# Mutating a minibinder against a pterin-binding domain-containing protein

The target was a pterin-binding domain-containing protein from the Terrabacteria group.

Target sequence: MASGVARERILVDPGFGFGKTVQQNLEIIRRLRELRVLQLPVVIGPSRKGTIGRVLGGLPVQERVEGTAAAVVVAIINGADVIRVHDVRVMTRVARMTDAIVRSEQGE

Starting binder sequence: GKFFLIEEIPPSENPNEGEFILPERVLEELKNKEFYLITPDGIYKIEFKEIDGKIYVKVEKISQ

This is the structural model for those sequences.
Amino acid sequence: MASGVARERILVDPGFGFGKTVQQNLEIIRRLRELRVLQLPVVIGPSRKGTIGRVLGGLPVQERVEGTAAAVVVAIINGADVIRVHDVRVMTRVARMTDAIVRSEQGE
Amino acid sequence: GKFFLIEEIPPSENPNEGEFILPERVLEELKNKEFYLITPDGIYKIEFKEIDGKIYVKVEKISQ
């Protein structure tokens, strides 16, 4: 945590992709809720990343939108607060629907 | 830093770059406040604003 900065003004991004293996990146999303111990809002950007392409059989970046959507859904379920994406219109709809489902179960 | 309308900034071709989406559930908590985003790439100063129903973001890298 940076010295002199109030905690209520800190967001964290675990860095999907950043020098990590496919398995490590998948674990970031699967275990994302473990960051809840920090009690800080979580940002994650799985969009179009190479991990998606490799998992789905070597897809080019333009064919990764469905895999991105899956990653976004799971990330939100696991506590992501802010999503970084390339396909903003599409993923906004994905995120809104996912969030509505998650909040319906918890009752807000 | 400058404020950009998220939908007006073309997406980068780099898979590690992108635009921010704030679901409505967090928008009220984060908008119109300055935050520090901690990433493996460095620390960024970031602020989200809602103007006329659109979300704008200001981002400035401050470490390194």

All structures here were computed, so every effect on binding is a prediction and not a measurement.

## The binder's loops, strands and helix

The first design combined p.Ser12Ala, p.Asn16Lys and p.Ile38Pro, and computed binding went down. Binder Ile38 had made backbone hydrogen bonds with target Leu11 and Asp13, and binder Asn16 one with target Arg84. The mutant could not be placed reliably. Proline lacks a backbone NH and may have broken the strand pairing, although its effect was not isolated.

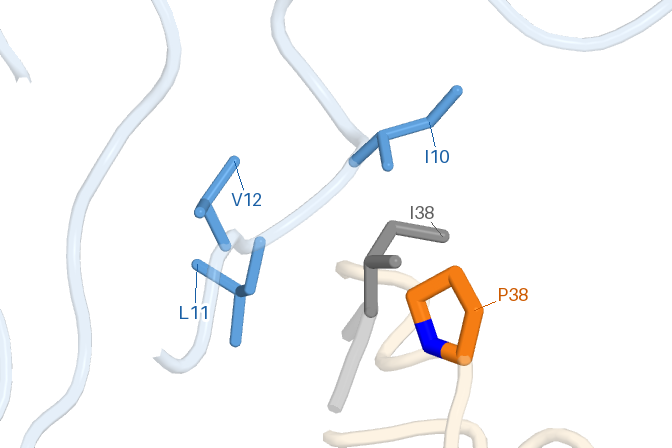
Mutation p.Ile38Pro near target Ile10, Leu11 and Val12, with the old side chain gray, the new one orange and target residues blue. Throughout, dashed lines are the polar contacts of just the one model drawn; only those that persist from model to model count as bonds in the text.

With p.Ser12Thr, p.Glu19Ser and p.Pro40Phe, computed binding stayed about level with the start. Binder Ser19 kept the backbone pairing with target Val85 but lost the contact with target Val88. Binder Phe40 lay against target Gly15 and Phe18, where proline had met Pro14 and Gly15. Gains and losses may have cancelled, and none of the mutations was kept.

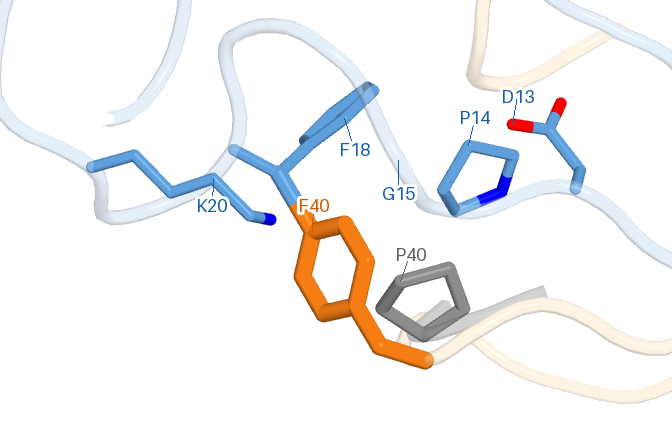
Mutation p.Pro40Phe near target Pro14, Gly15 and Phe18.

By the model, p.Arg25Tyr left the binder about as likely to bind. In the binder's helix, Arg25 had formed salt bridges with target Asp81 and Asp99 and a hydrogen bond to the backbone of target Ala80. Tyrosine only rested against target Arg103. Relief from that residue's like charge, or new packing by binder Phe3, may have compensated. The mutation was not retained.

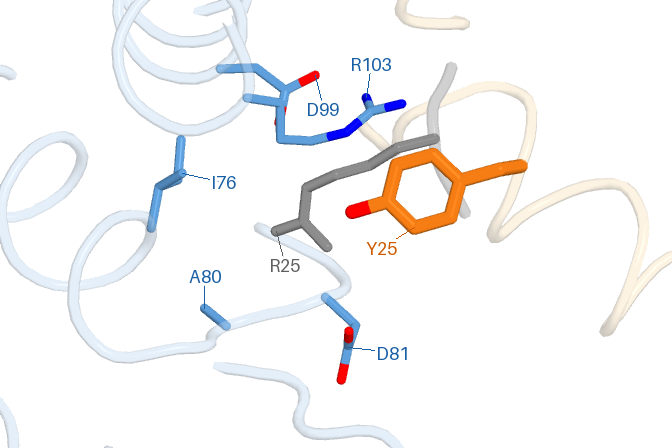
Mutation p.Arg25Tyr near target Asp81, Asp99 and Arg103.

Computed binding fell with p.Ile46Trp. Binder Ile46, in the third strand, had only grazed target Leu11, yet the tryptophan design had no dependable bound arrangement. So faint a contact did not explain the loss; the bulky ring may have disturbed the binder's own packing.

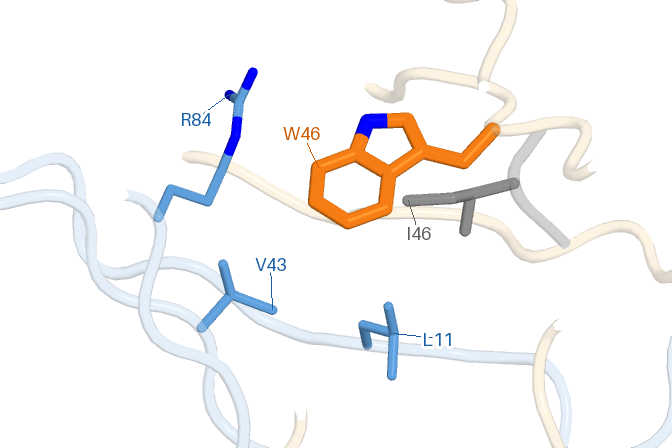
Mutation p.Ile46Trp near target Leu11, Val43 and Arg84.

The loop mutation p.Pro15Thr left computed binding essentially unchanged. Binder Pro15 had touched target Arg48 and Lys49, and threonine kept only the Arg48 contact. The proline ring therefore seemed dispensable here, though replacing it brought no advantage.

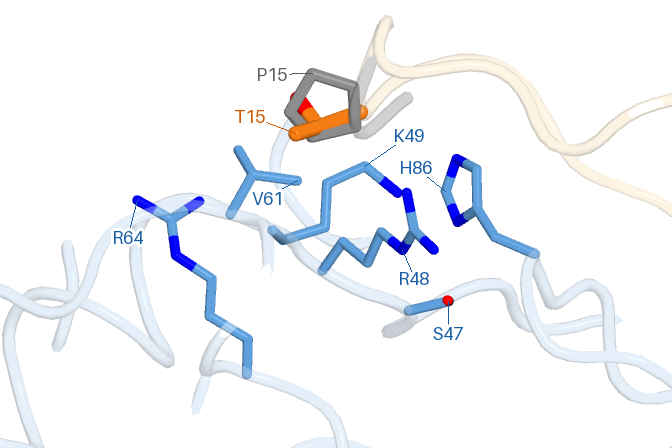
Mutation p.Pro15Thr near target Arg48, Lys49 and His86.

A design carrying p.Arg25Phe was less likely to bind, by the model. Phenylalanine replaced arginine's salt bridges with no lasting contact, and the binder shifted on the target. Since tyrosine had been tolerated, lost charge alone could not explain this; a wholly nonpolar ring may have suited the charged surroundings less well. The starting sequence remained the working design.

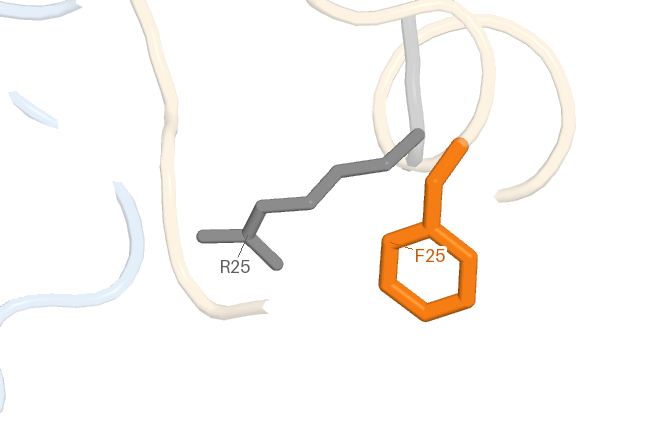
Mutation p.Arg25Phe, with the old binder laid onto the new pose and no target residue near enough to draw.

With p.Glu19His, in the binder's first strand, computed binding went up. Histidine, like glutamate, paired with the backbone of target Val85 and leaned on target Val88, and a mostly neutral ring plausibly suited that valine better than a carboxylate. Binder Phe3 also gained contacts with target Ala95, Arg96 and Asp99, but these had appeared with p.Arg25Tyr without a net benefit. This became the working design.

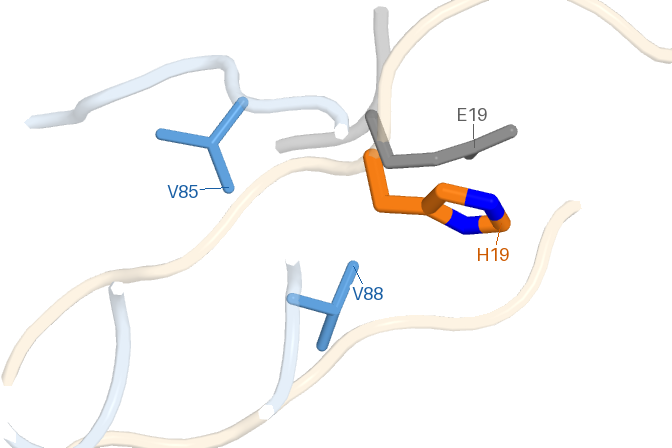
Mutation p.Glu19His near target Val85 and Val88.

Together, p.Gly18Asp, p.Leu22Gly and p.Phe35Glu sent computed binding sharply down, and no trustworthy complex emerged. Binder Gly18 had made a backbone hydrogen bond to target Arg84, Leu22 had covered target Val82, and Phe35 had lain against target Arg9 and Leu11. Removing two hydrophobic side chains was a plausible cause, but the three effects could not be separated.

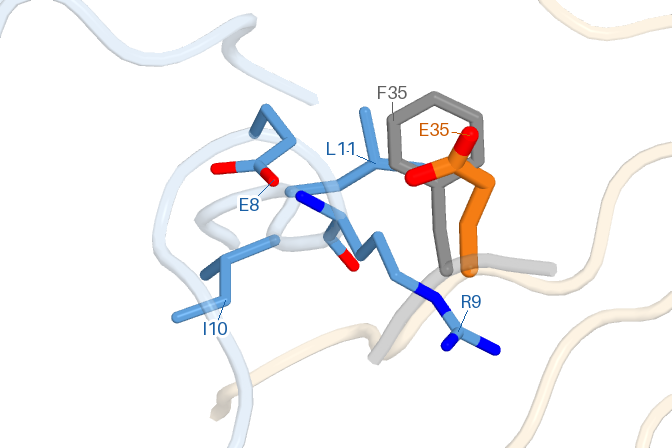
Mutation p.Phe35Glu near target Arg9 and Leu11.

## Around target Val88, Asp81 and Arg9

The combination of p.His19Tyr, p.Val26Ser and p.Glu29Lys made the binder more likely to bind, by the model. Binder Tyr19 preserved histidine's contacts. Binder Ser26 touched target Asp81, as valine had, and added a hydrogen bond to its backbone. Binder Lys29 formed a salt bridge with the same aspartate, where glutamate had had no stable partner. The binder also shifted, giving up the Phe3 contacts. Better polar matching around target Asp81 probably helped, and all three mutations entered the working design.

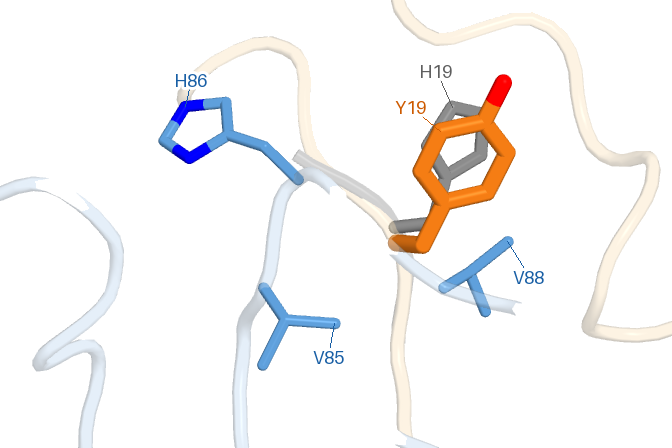
Mutation p.His19Tyr near target Val85, His86 and Val88.

Computed binding dropped steeply with p.Tyr19Val, p.Pro23Gly and p.Leu30Met. Binder Val19 kept the same partners, and Met30 reached beyond target Pro41 to Asp81 and Val82. Binder Gly23 traded proline's packing against target Ile76 and Asp81 for a backbone hydrogen bond with the latter. A looser loop or the smaller side chain at 19 may have been responsible, but neither was tested alone.

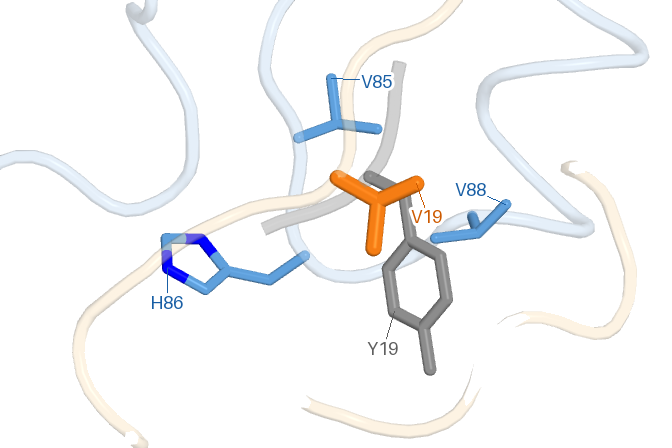
Mutation p.Tyr19Val near target Val85, His86 and Val88.

After p.Glu34Lys, the binder was less likely to bind, by the model. Both side chains at this loop position merely brushed target Arg9, so direct contacts explained little. A positive charge near that arginine may have been unfavorable, and binder Tyr36 also stopped packing against it.

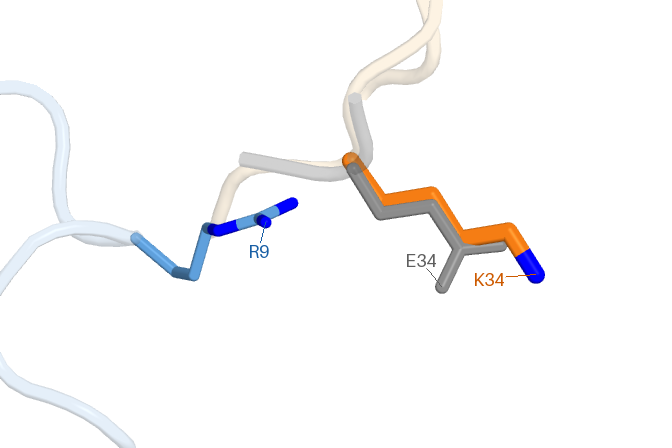
Mutation p.Glu34Lys near target Arg9.

The reversion p.Lys29Glu brought computed binding far down. The salt bridge and packing with target Asp81 disappeared, and glutamate found no steady partner. This design isolated one of the three mutations adopted together, supporting the inference that a positive charge facing that aspartate was much better than a negative one.

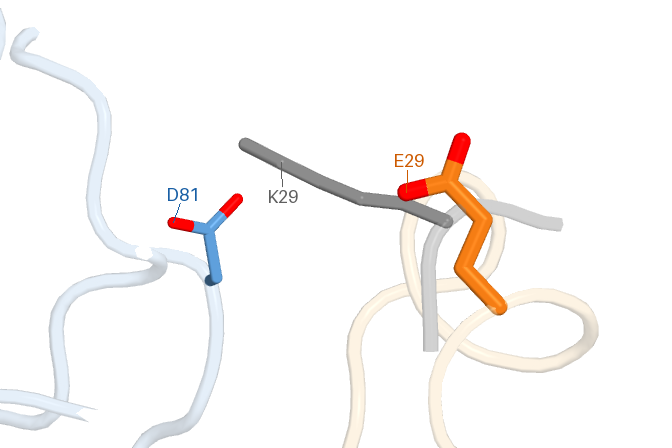
Mutation p.Lys29Glu near target Asp81.

The model rated p.Leu22His far less likely to bind. Binder Leu22, in the loop before the helix, had rested on target Val82 and made a backbone hydrogen bond to target Arg96. Histidine only skimmed target Asp81, and binder Ser26 lost its hydrogen bond there. The position appeared to need a nonpolar side chain, and the working design kept leucine.

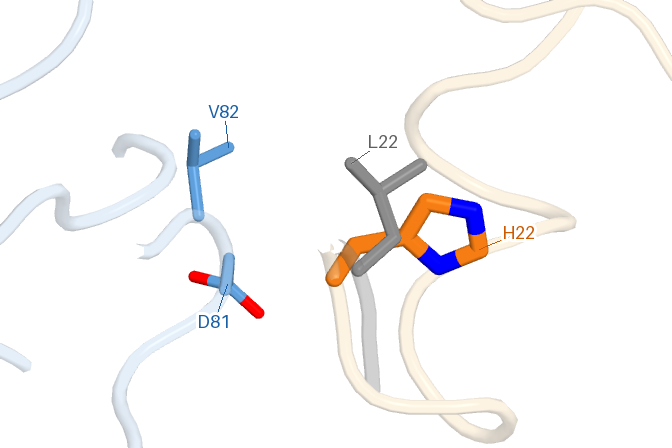
Mutation p.Leu22His near target Asp81 and Val82.

## The surfaces at target Leu11 and Ile76

Computed binding rose with p.Phe35Trp, in the binder's second strand. Tryptophan contacted target Arg9, Leu11 and Pro41, just as phenylalanine had, while binder Ile43 gained a contact with target Val5. The larger ring probably covered the same patch more fully. The mutation joined the working design.

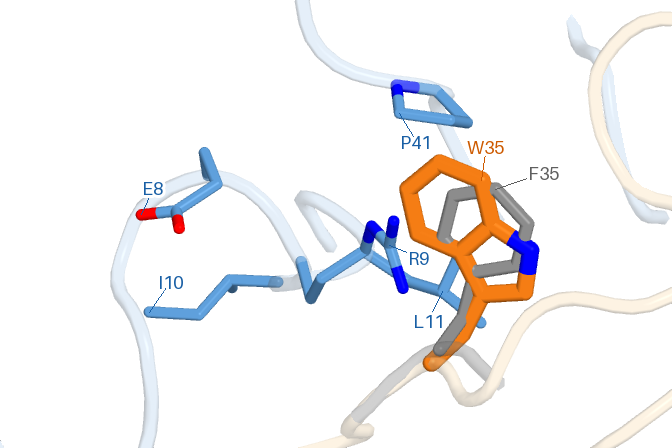
Mutation p.Phe35Trp near target Arg9, Leu11 and Pro41.

A design with p.Pro15Glu, p.Pro23Ile and p.Trp35Leu was less likely to bind, by the model. Binder Glu15 lost proline's backbone hydrogen bond to target Arg84, and Leu35 no longer reached target Pro41. Binder Ile23 kept proline's partners and added packing with target Ile83 and Asp99, plus a backbone bond with target Asp81. Those additions apparently did not offset the losses, though no single mutation could be blamed.

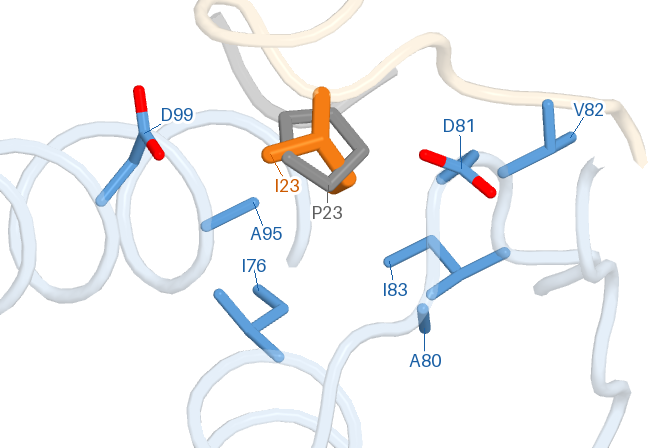
Mutation p.Pro23Ile near target Ile76, Asp81, Ile83 and Asp99.

The charge reversal p.Arg25Glu drove computed binding far down. In the working design, binder Arg25 had hydrogen-bonded to the backbone of target Ile76 and Ala80 and lain against target Ile76 and Gly79. Glutamate barely reached target Gln106. Its shorter, acidic side chain could not donate hydrogen bonds to backbone carbonyls, which probably contributed to the loss.

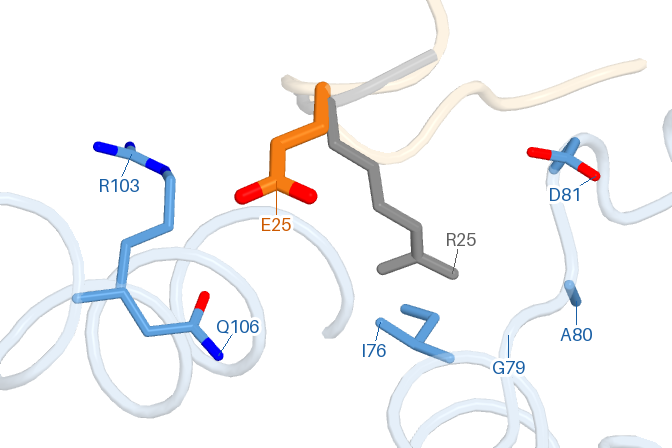
Mutation p.Arg25Glu near target Ile76, Gly79, Ala80 and Gln106.

Combining p.Gly18Met, p.Tyr36Glu and p.Gln64Ser made the binder much less likely to bind, by the model. Binder Glu36 retained the backbone pairing with target Arg9 and Leu11 but lost tyrosine's packing against target Val5 and Arg9. Binder Met18 exchanged glycine's hydrogen bond for packing along target Arg84, Val85 and His86. Binder position 64 had no stable contact before or after. Losing either the aromatic ring or glycine's backbone freedom could have mattered.

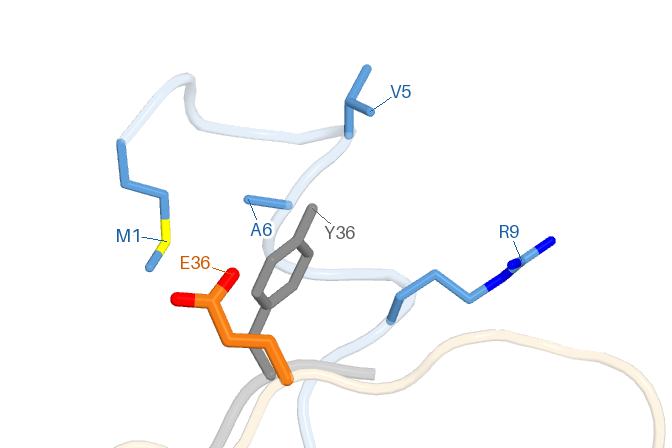
Mutation p.Tyr36Glu near target Val5, Ala6 and Arg9.

## The interface as a whole

The best design carried p.Glu19Tyr, p.Val26Ser, p.Glu29Lys and p.Phe35Trp. By the model, it was far more likely to bind than the starting design, and its interface was predicted with confidence.

Final binder sequence: GKFFLIEEIPPSENPNEGYFILPERSLEKLKNKEWYLITPDGIYKIEFKEIDGKIYVKVEKISQ

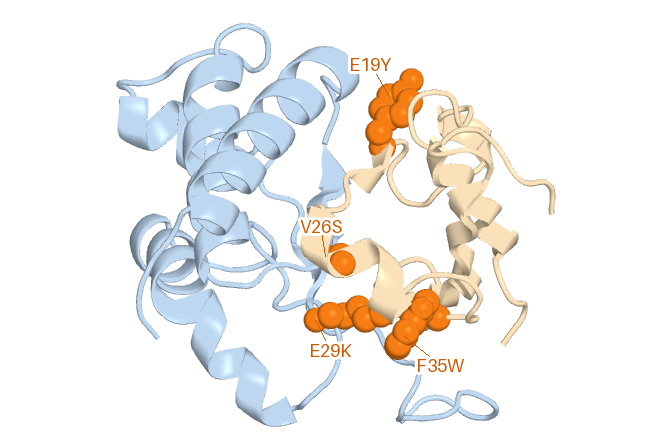
The final complex, with the target pale blue, the binder pale orange and side chains that differ from the start as orange spheres.

The predictions favored a binder that paired backbones with the target in two places: binder positions 19 and 21 with target Val85 and Ile83, and binder position 36 with target Arg9 and Leu11. On that frame, they favored a ring at binder 19 beside target Val88, leucine at 22 against target Val82, and a large aromatic at 35 over target Arg9, Leu11 and Pro41. In the binder's helix, they favored lysine at 29 facing target Asp81 and arginine at 25 bonding to the target backbone. Support for binder Gly18, Pro23, Ser26 and Tyr36 came only from combined mutations.

The predictions argued against acidic residues at binder 25 and 29, phenylalanine at 25, histidine at 22, lysine at 34, tryptophan at 46 and, less certainly, proline within the second strand.